A binder for this site on HypA, an archaeal hydrogenase maturation factor, has an awkward mix of chemistry to satisfy. A lysine and a glutamate sit side by side on a helix, another glutamate lies near the nonpolar side chains of a strand, and the loops present proline and phenylalanine among polar residues. Covering the greasy parts is generally favorable, but any charge covered along with them needs a partner to replace the water it loses.

The target sequence: MHEFSFALNIFRVAEATAKKHNAKKITEVLLEIGELTLIVPHLLQRSFEMATKGSIAEGAKLTILITPGKVKCRECNKTSPVTITKEAQLTGLQLFDCFHCGSNNTEIIEGKKANVKNIKIQE

The starting antibody Fv: VH: QVQLVQSGAEVKKPGASVKVSCKASGYTDTQEDMHWVRQAPGQGLEWMGYIVPAWDSTKYNEKFRGKATMTSDTSASTAYMELSSLRSDDTAVYYCARLSQEIYSMDYWGQGTTVTVSS VL: DIVMTQSPSTLSASVGDRVTITCKASQDILIAVAWYQQKPGKAPKLLISDADYLQSGVPSRFSGSGSGTEFTLTISSLQPDDFATYFCQQDFRRPFTFGQGTKLEIK

All structures and binding changes here are computational predictions, not experimental observations. Antibody residues carry HC (heavy chain) or LC (light chain), and unprefixed residues belong to HypA. Numbering runs sequentially along each chain rather than following an antibody scheme. Each candidate is built on and compared with the incumbent, the best design so far.

## Candidate 1: HC V52W, LC R94H

Combining HC V52W with LC R94H seems to leave predicted affinity intact. In CDR-H2, the valine only grazes T83 and F99, whereas tryptophan rests against P81 and V82. In CDR-L3, histidine gives up the arginine's hydrogen bond to T83. Neighboring contacts shift too, with HC W55 trading T79 for F99 and HC K59 leaving F99. Gains and losses may cancel, and neither swap is kept.

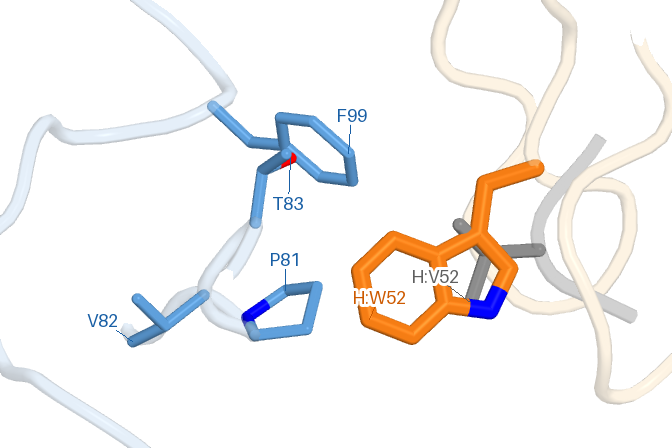
HC V52W beside target P81, V82, T83 and F99, with the old side chain gray, the new one orange and target residues blue. Only one of the repeated predictions is pictured each time, with dashes for its possible hydrogen bonds; the description keeps to bonds found in a majority of the models.

## Candidate 2: HC Q101R

HC Q101R: a better binder, by prediction. The glutamine in CDR-H3 lies against I66. Arginine keeps that contact and adds a salt bridge to E35. It probably suits this spot because its long hydrocarbon stem can cover the isoleucine while its positive tip reaches the carboxylate. As the only swap, it earns the credit, and this candidate becomes the incumbent.

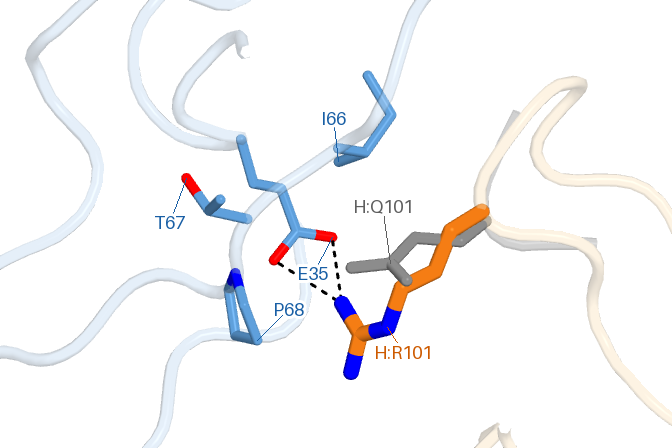
HC Q101R with target E35, I66, T67 and P68.

## Candidate 3: HC Y50L, HC E102Q

Grafting HC Y50L and HC E102Q onto the incumbent improves its modelled grip on the target. Leucine in CDR-H2 retains the tyrosine's contact with F99 but loses its hydrogen bond to T83. In CDR-H3, a glutamate that hardly reaches P41 becomes a glutamine hydrogen-bonded to the I64 backbone. HC R101 also settles against E35 and P68, and LC D91 gains a main-chain hydrogen bond with K86.

An amide can donate a hydrogen bond where a carboxylate cannot, so glutamine is a plausible source of the gain, although the swaps are not separated. Both carry forward.

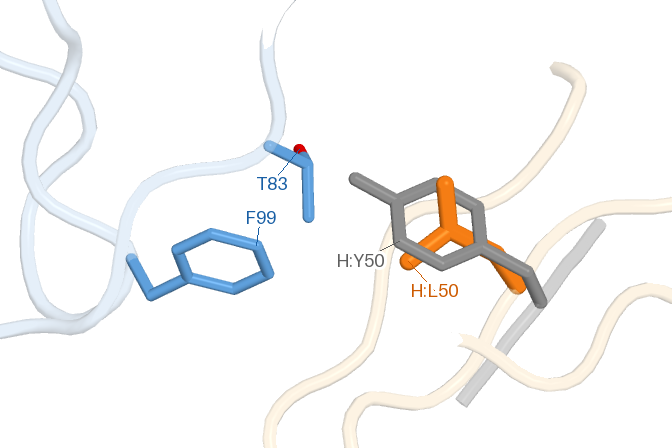
HC Y50L with target T83 and F99.

## Candidate 4: LC L30M, LC Y53K

Pairing LC L30M with LC Y53K seems to diminish predicted affinity. Methionine in CDR-L1 still touches L90, and lysine in CDR-L2 still touches H42. Only the contact between HC R101 and P68 disappears, which explains little. A flexible, charged lysine may be a poorer neighbor for histidine than an aromatic ring is. The incumbent stays.

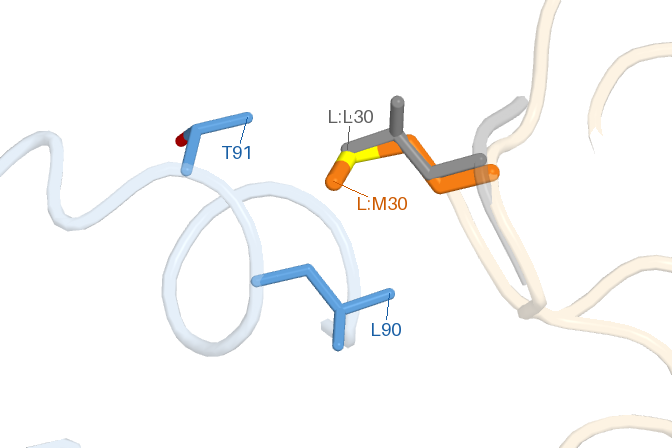
LC L30M with target L90 and T91.

## Candidate 5: HC D29V

HC D29V: no real change in computed binding. Neither aspartate nor valine at this CDR-H1 position makes a lasting contact with HypA, so removing the charge has no obvious way to help. The swap is dropped.

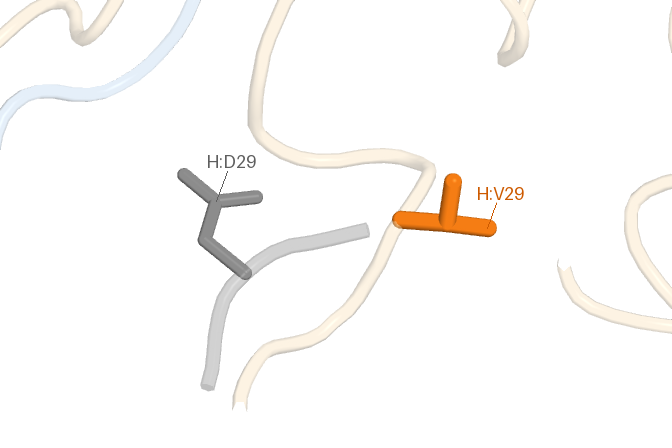
HC D29V, with the old binder overlaid on the new pose and no target residue close enough to draw.

## Candidate 6: HC W55Y, HC S57L, HC Q102Y, LC R94I

Adding HC W55Y, HC S57L, HC Q102Y and LC R94I to the incumbent greatly loosens its predicted grip. The CDR-H2 tryptophan spans K70, T79, S80 and P81, while the smaller tyrosine covers only K70 and P81. Nearby, leucine extends the serine's F99 contact to P81 and H100.

HC Y102 lies against I64 and I66 but forfeits the hydrogen bond to the I64 backbone. LC I94 stays by T85 without the arginine's bond to the T83 backbone. Elsewhere, LC D91 loses its salt bridge to K86 and HC R101 leaves P68. The lost polar pairings and smaller ring plausibly outweigh the new nonpolar contacts, but no single swap can be blamed. The set is rejected.

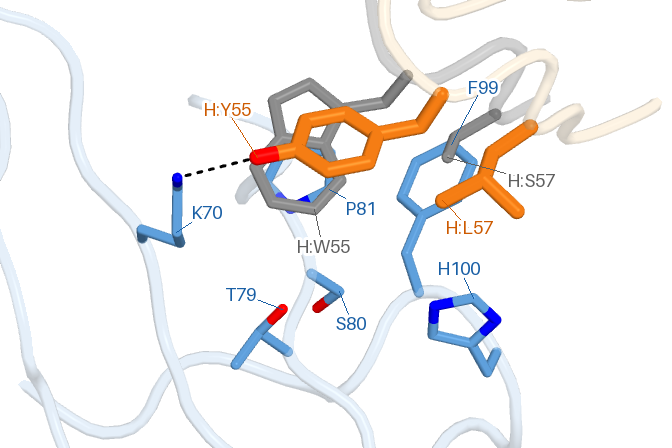
HC W55Y and HC S57L with target K70, T79, S80, P81, F99 and H100.

## Candidate 7: HC D29F

HC D29F appears to leave computed affinity where it is. Like the aspartate, the large ring finds no stable partner on HypA, suggesting that this position lies outside the interface. The aspartate stays.

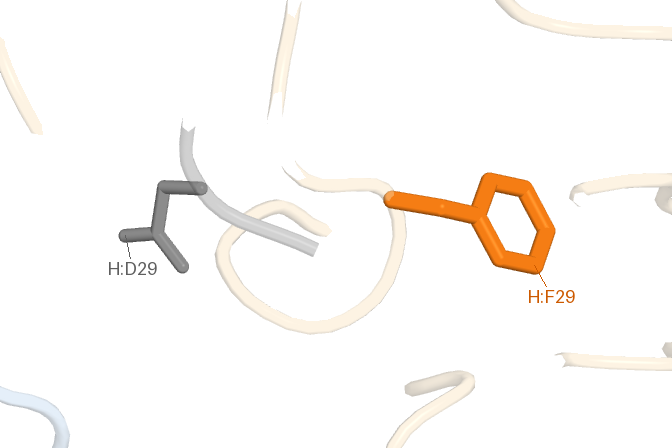
HC D29F, with the old binder overlaid on the new pose and no target residue near enough to show.

## Candidate 8: HC T58F

HC T58F: essentially no change in predicted binding. Threonine and phenylalanine both merely brush F99. Its CDR-H2 neighbors reach that ring, but extra bulk here creates no firmer contact, and the swap is not kept.

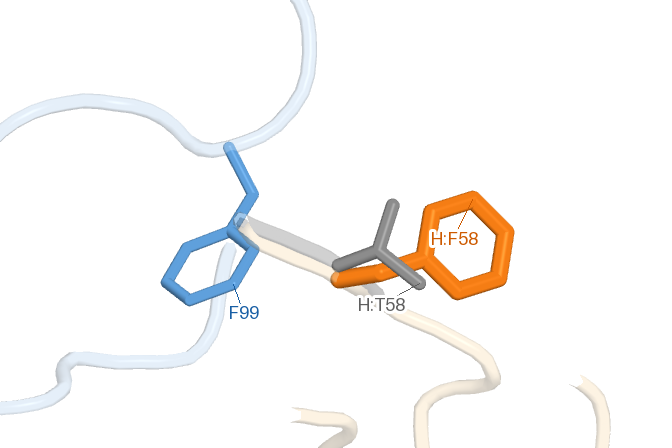
HC T58F with target F99.

## Candidate 9: HC Q102F, LC L30F, LC I31A, LC R94N

Grafting HC Q102F, LC L30F, LC I31A and LC R94N onto the incumbent loosens its modelled grip. HC F102 exchanges the I64 backbone bond for contacts with P41, H42 and Q45. In CDR-L1, phenylalanine reaches T91 as well as L90, but the neighboring alanine nearly lets go of L90. LC N94 loses the T83 backbone bond and only skims T85.

Among the knock-on changes, HC S105 gains a hydrogen bond to K86, while HC R101 fits less closely against E35 and P68 and HC K59 leaves F99. The added aromatic surface apparently fails to cover the losses, so the incumbent stands.

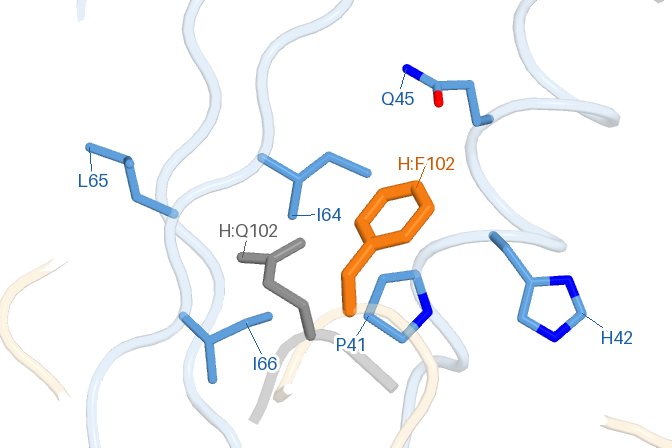
HC Q102F with target P41, H42, Q45, I64, L65 and I66.

## Candidate 10: HC W55K, LC Y53L

HC W55K together with LC Y53L seems to reduce predicted affinity. Lysine holds none of the tryptophan's contacts with K70, T79, S80 and P81, perhaps because it lacks a broad face and brings a like charge toward K70. Leucine remains against H42, but LC D50 loses its hydrogen bond to that histidine. Either swap could be costly, and both are discarded.

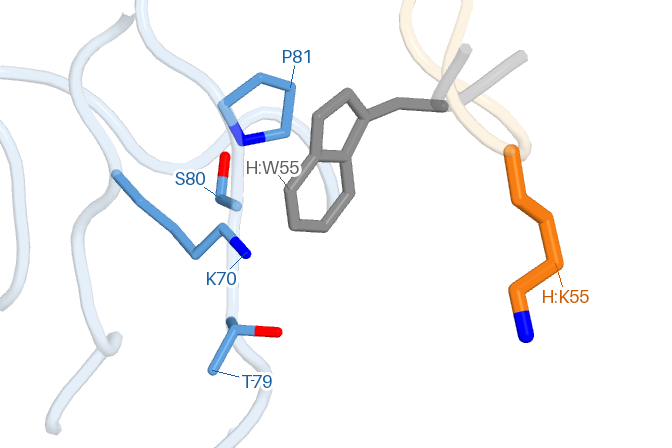
HC W55K with target K70, T79, S80 and P81.

## Candidate 11: HC S105T

HC S105T: about the same binding in the model. The CDR-H3 serine scarcely meets K86, whereas threonine hydrogen-bonds to it. That lysine already has carboxylate partners on the light chain, so another polar contact may be worth little. The serine remains.

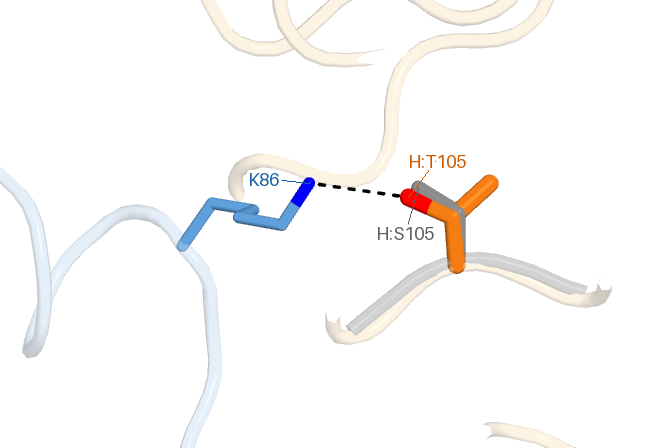
HC S105T with target K86.

## Candidate 12: HC V52L

Putting HC V52L into the incumbent leaves its predicted grip unchanged. Valine touches F99 in this background, and leucine adds P81 and T83, while HC R101 loses P68. As with tryptophan here, a larger side chain brings no net benefit, so valine stays.

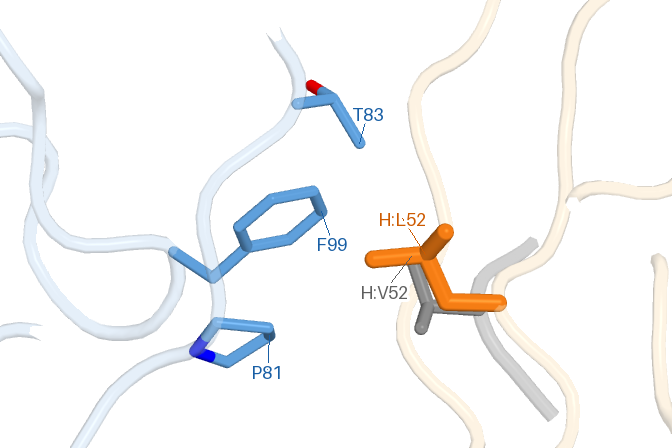
HC V52L with target P81, T83 and F99.

## Candidate 13: LC L30W, LC A32V

LC L30W plus LC A32V seems to diminish computed affinity sharply. Both CDR-L1 positions keep their partners, L90 and K86 respectively. However, LC I31 comes off L90 and LC D91 loses its main-chain bond with K86, even as HC S105 gains a hydrogen bond to that lysine. Extra bulk may unseat this helix from the light chain, though which swap is responsible is unclear. Neither is kept.

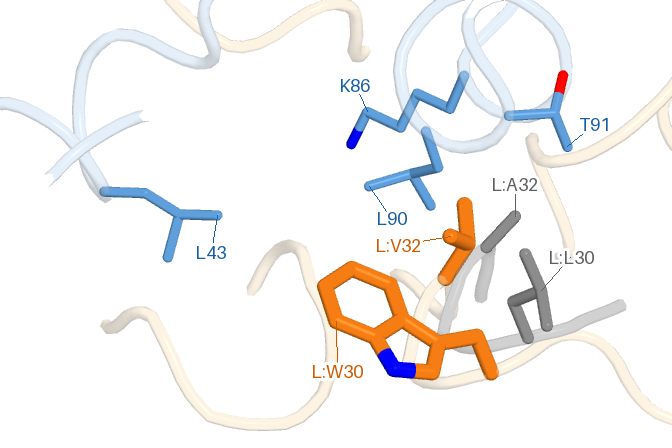
LC L30W and LC A32V with target L43, K86, L90 and T91.

## Candidate 14: HC L50Y, HC S57L, HC T58A, HC Y104L

HC L50Y, HC S57L, HC T58A and HC Y104L: a better predicted binder. The restored HC Y50 hydrogen-bonds to T83 while staying against F99. HC L57 covers P81, F99 and H100, where serine reaches only F99. HC A58 is as marginal as the threonine, but the adjacent HC K59 gains a bond to the F99 backbone.

In CDR-H3, HC L104 keeps K86 and gives up the tyrosine's contacts with I84 and Q89, along with its hydrogen bond to E35. HC R101 sits less snugly against E35, and the bonds from LC D91 and LC R94 to the target backbone go too. A better CDR-H2 fit may outweigh these losses. HC S57L also appears in the much poorer candidate 6, so its company matters. All four swaps enter the incumbent.

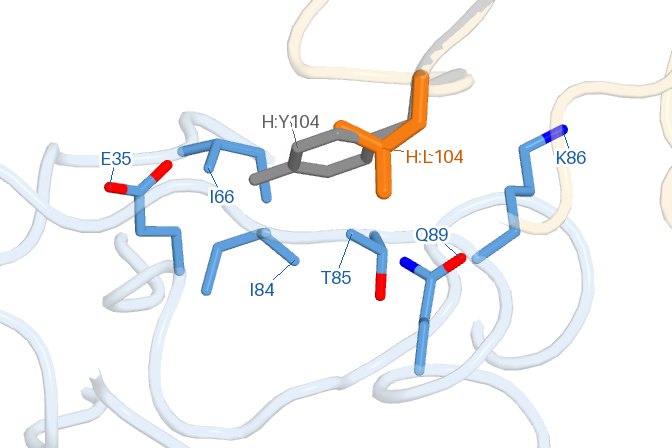
HC Y104L with target E35, I66, I84, T85, K86 and Q89.

## Candidate 15: HC L57W, HC Q102W

Grafting HC L57W and HC Q102W onto the incumbent weakens its expected hold on HypA. Despite its size, HC W57 retains only F99, and HC K59 loses its bond to that residue's backbone. HC W102 meets P41, Q45 and I64 without the glutamine's hydrogen bond, while HC L104 picks up I84. Once more an aromatic at HC 102 accompanies a decline, though never as the sole swap. The incumbent stays.

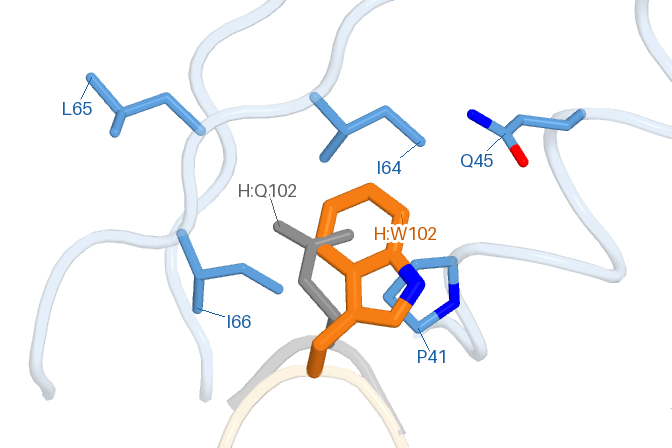
HC Q102W with target P41, Q45, I64, L65 and I66.

## Candidate 16: LC F92Y, LC R93H

LC F92Y with LC R93H seems to preserve predicted affinity. In CDR-L3, tyrosine keeps the phenylalanine's contact with E87 and the main-chain hydrogen bond, which needs no particular side chain. Histidine replaces the arginine's salt bridge to E87 with a hydrogen bond, suggesting that a polar partner can suffice. Neither swap is adopted.

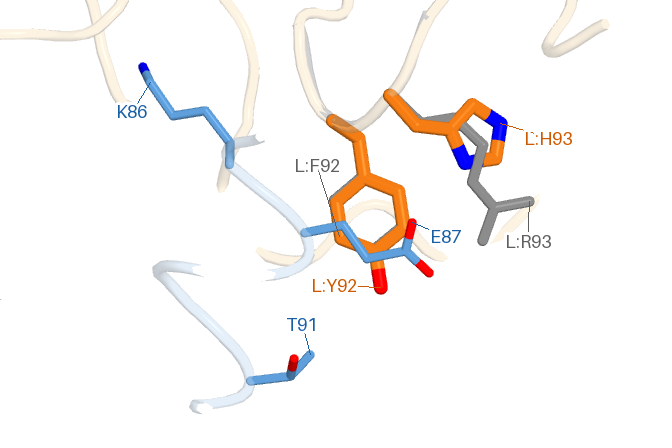
LC F92Y and LC R93H with target K86, E87 and T91.

## Candidate 17: LC L30F

Adding LC L30F to the incumbent leaves its modelled grip about the same. Phenylalanine keeps L90 and adds T91. HC L104 gains I84 and Q89 and LC F92 reaches L90, but HC K59 loses its bond to the F99 backbone. The swap is not kept, although its neutrality hints that the other swaps account for the decline in candidate 9.

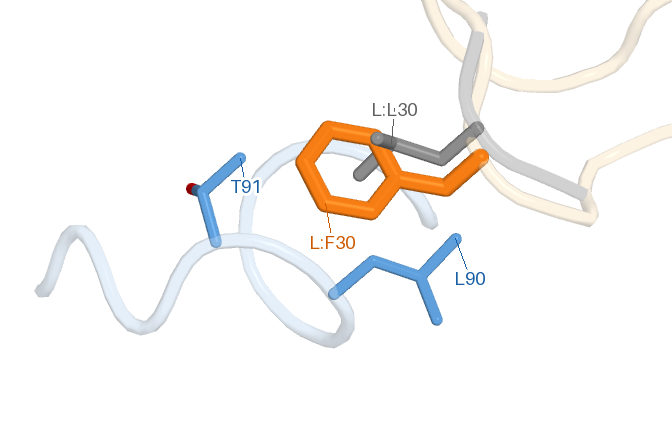
LC L30F with target L90 and T91.

## The best design and what HypA favors

Candidate 14 is the best overall and is predicted to bind far better than the start, with a confidently modelled interface. It carries HC S57L, HC T58A, HC Q101R, HC E102Q and HC Y104L, with HC Y50 restored and the light chain unchanged.

Its sequence: VH: QVQLVQSGAEVKKPGASVKVSCKASGYTDTQEDMHWVRQAPGQGLEWMGYIVPAWDLAKYNEKFRGKATMTSDTSASTAYMELSSLRSDDTAVYYCARLSRQILSMDYWGQGTTVTVSS VL: DIVMTQSPSTLSASVGDRVTITCKASQDILIAVAWYQQKPGKAPKLLISDADYLQSGVPSRFSGSGSGTEFTLTISSLQPDDFATYFCQQDFRRPFTFGQGTKLEIK

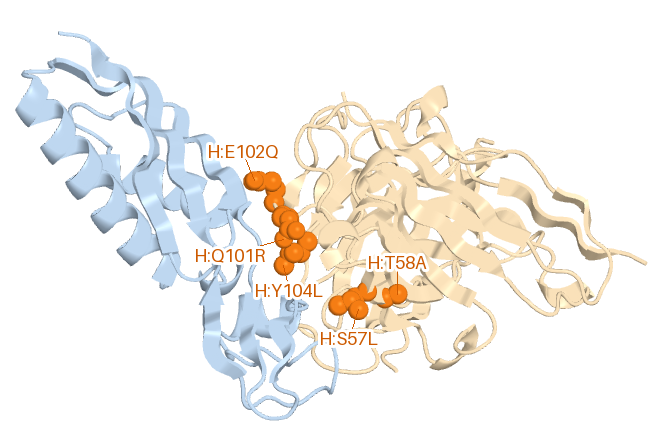
The final complex, with HypA pale blue, the antibody pale orange and side chains that differ from the start as orange spheres.

The predictions favor specific polar partners in CDR-H3. The clearest case is arginine at HC 101, pairing with E35 while covering I66. Glutamine at HC 102, bonded to the I64 backbone, is supported only by combined swaps. In CDR-H2 they favor a fitted, mostly nonpolar surface, with the broad ring of HC W55 over K70 and P81 and leucine at HC 57 against P81, F99 and H100. Either tyrosine or leucine at HC 50 can cover F99.

On the light chain, the favored arrangement gives K86 acidic partners in LC D50 and LC D91, beside a small LC A32. It also places hydrophobic LC 30 and LC 31 against L90, an aromatic LC Y53 against H42, and a hydrogen-bond donor at LC 93 facing E87.

The changes to avoid, each seen only alongside other swaps, are shrinking HC W55, putting aromatics at HC 102, replacing LC Y53, and enlarging LC 30 and LC 32 together. Extra bulk at HC 29, HC 52 or HC 58 brings no predicted gain.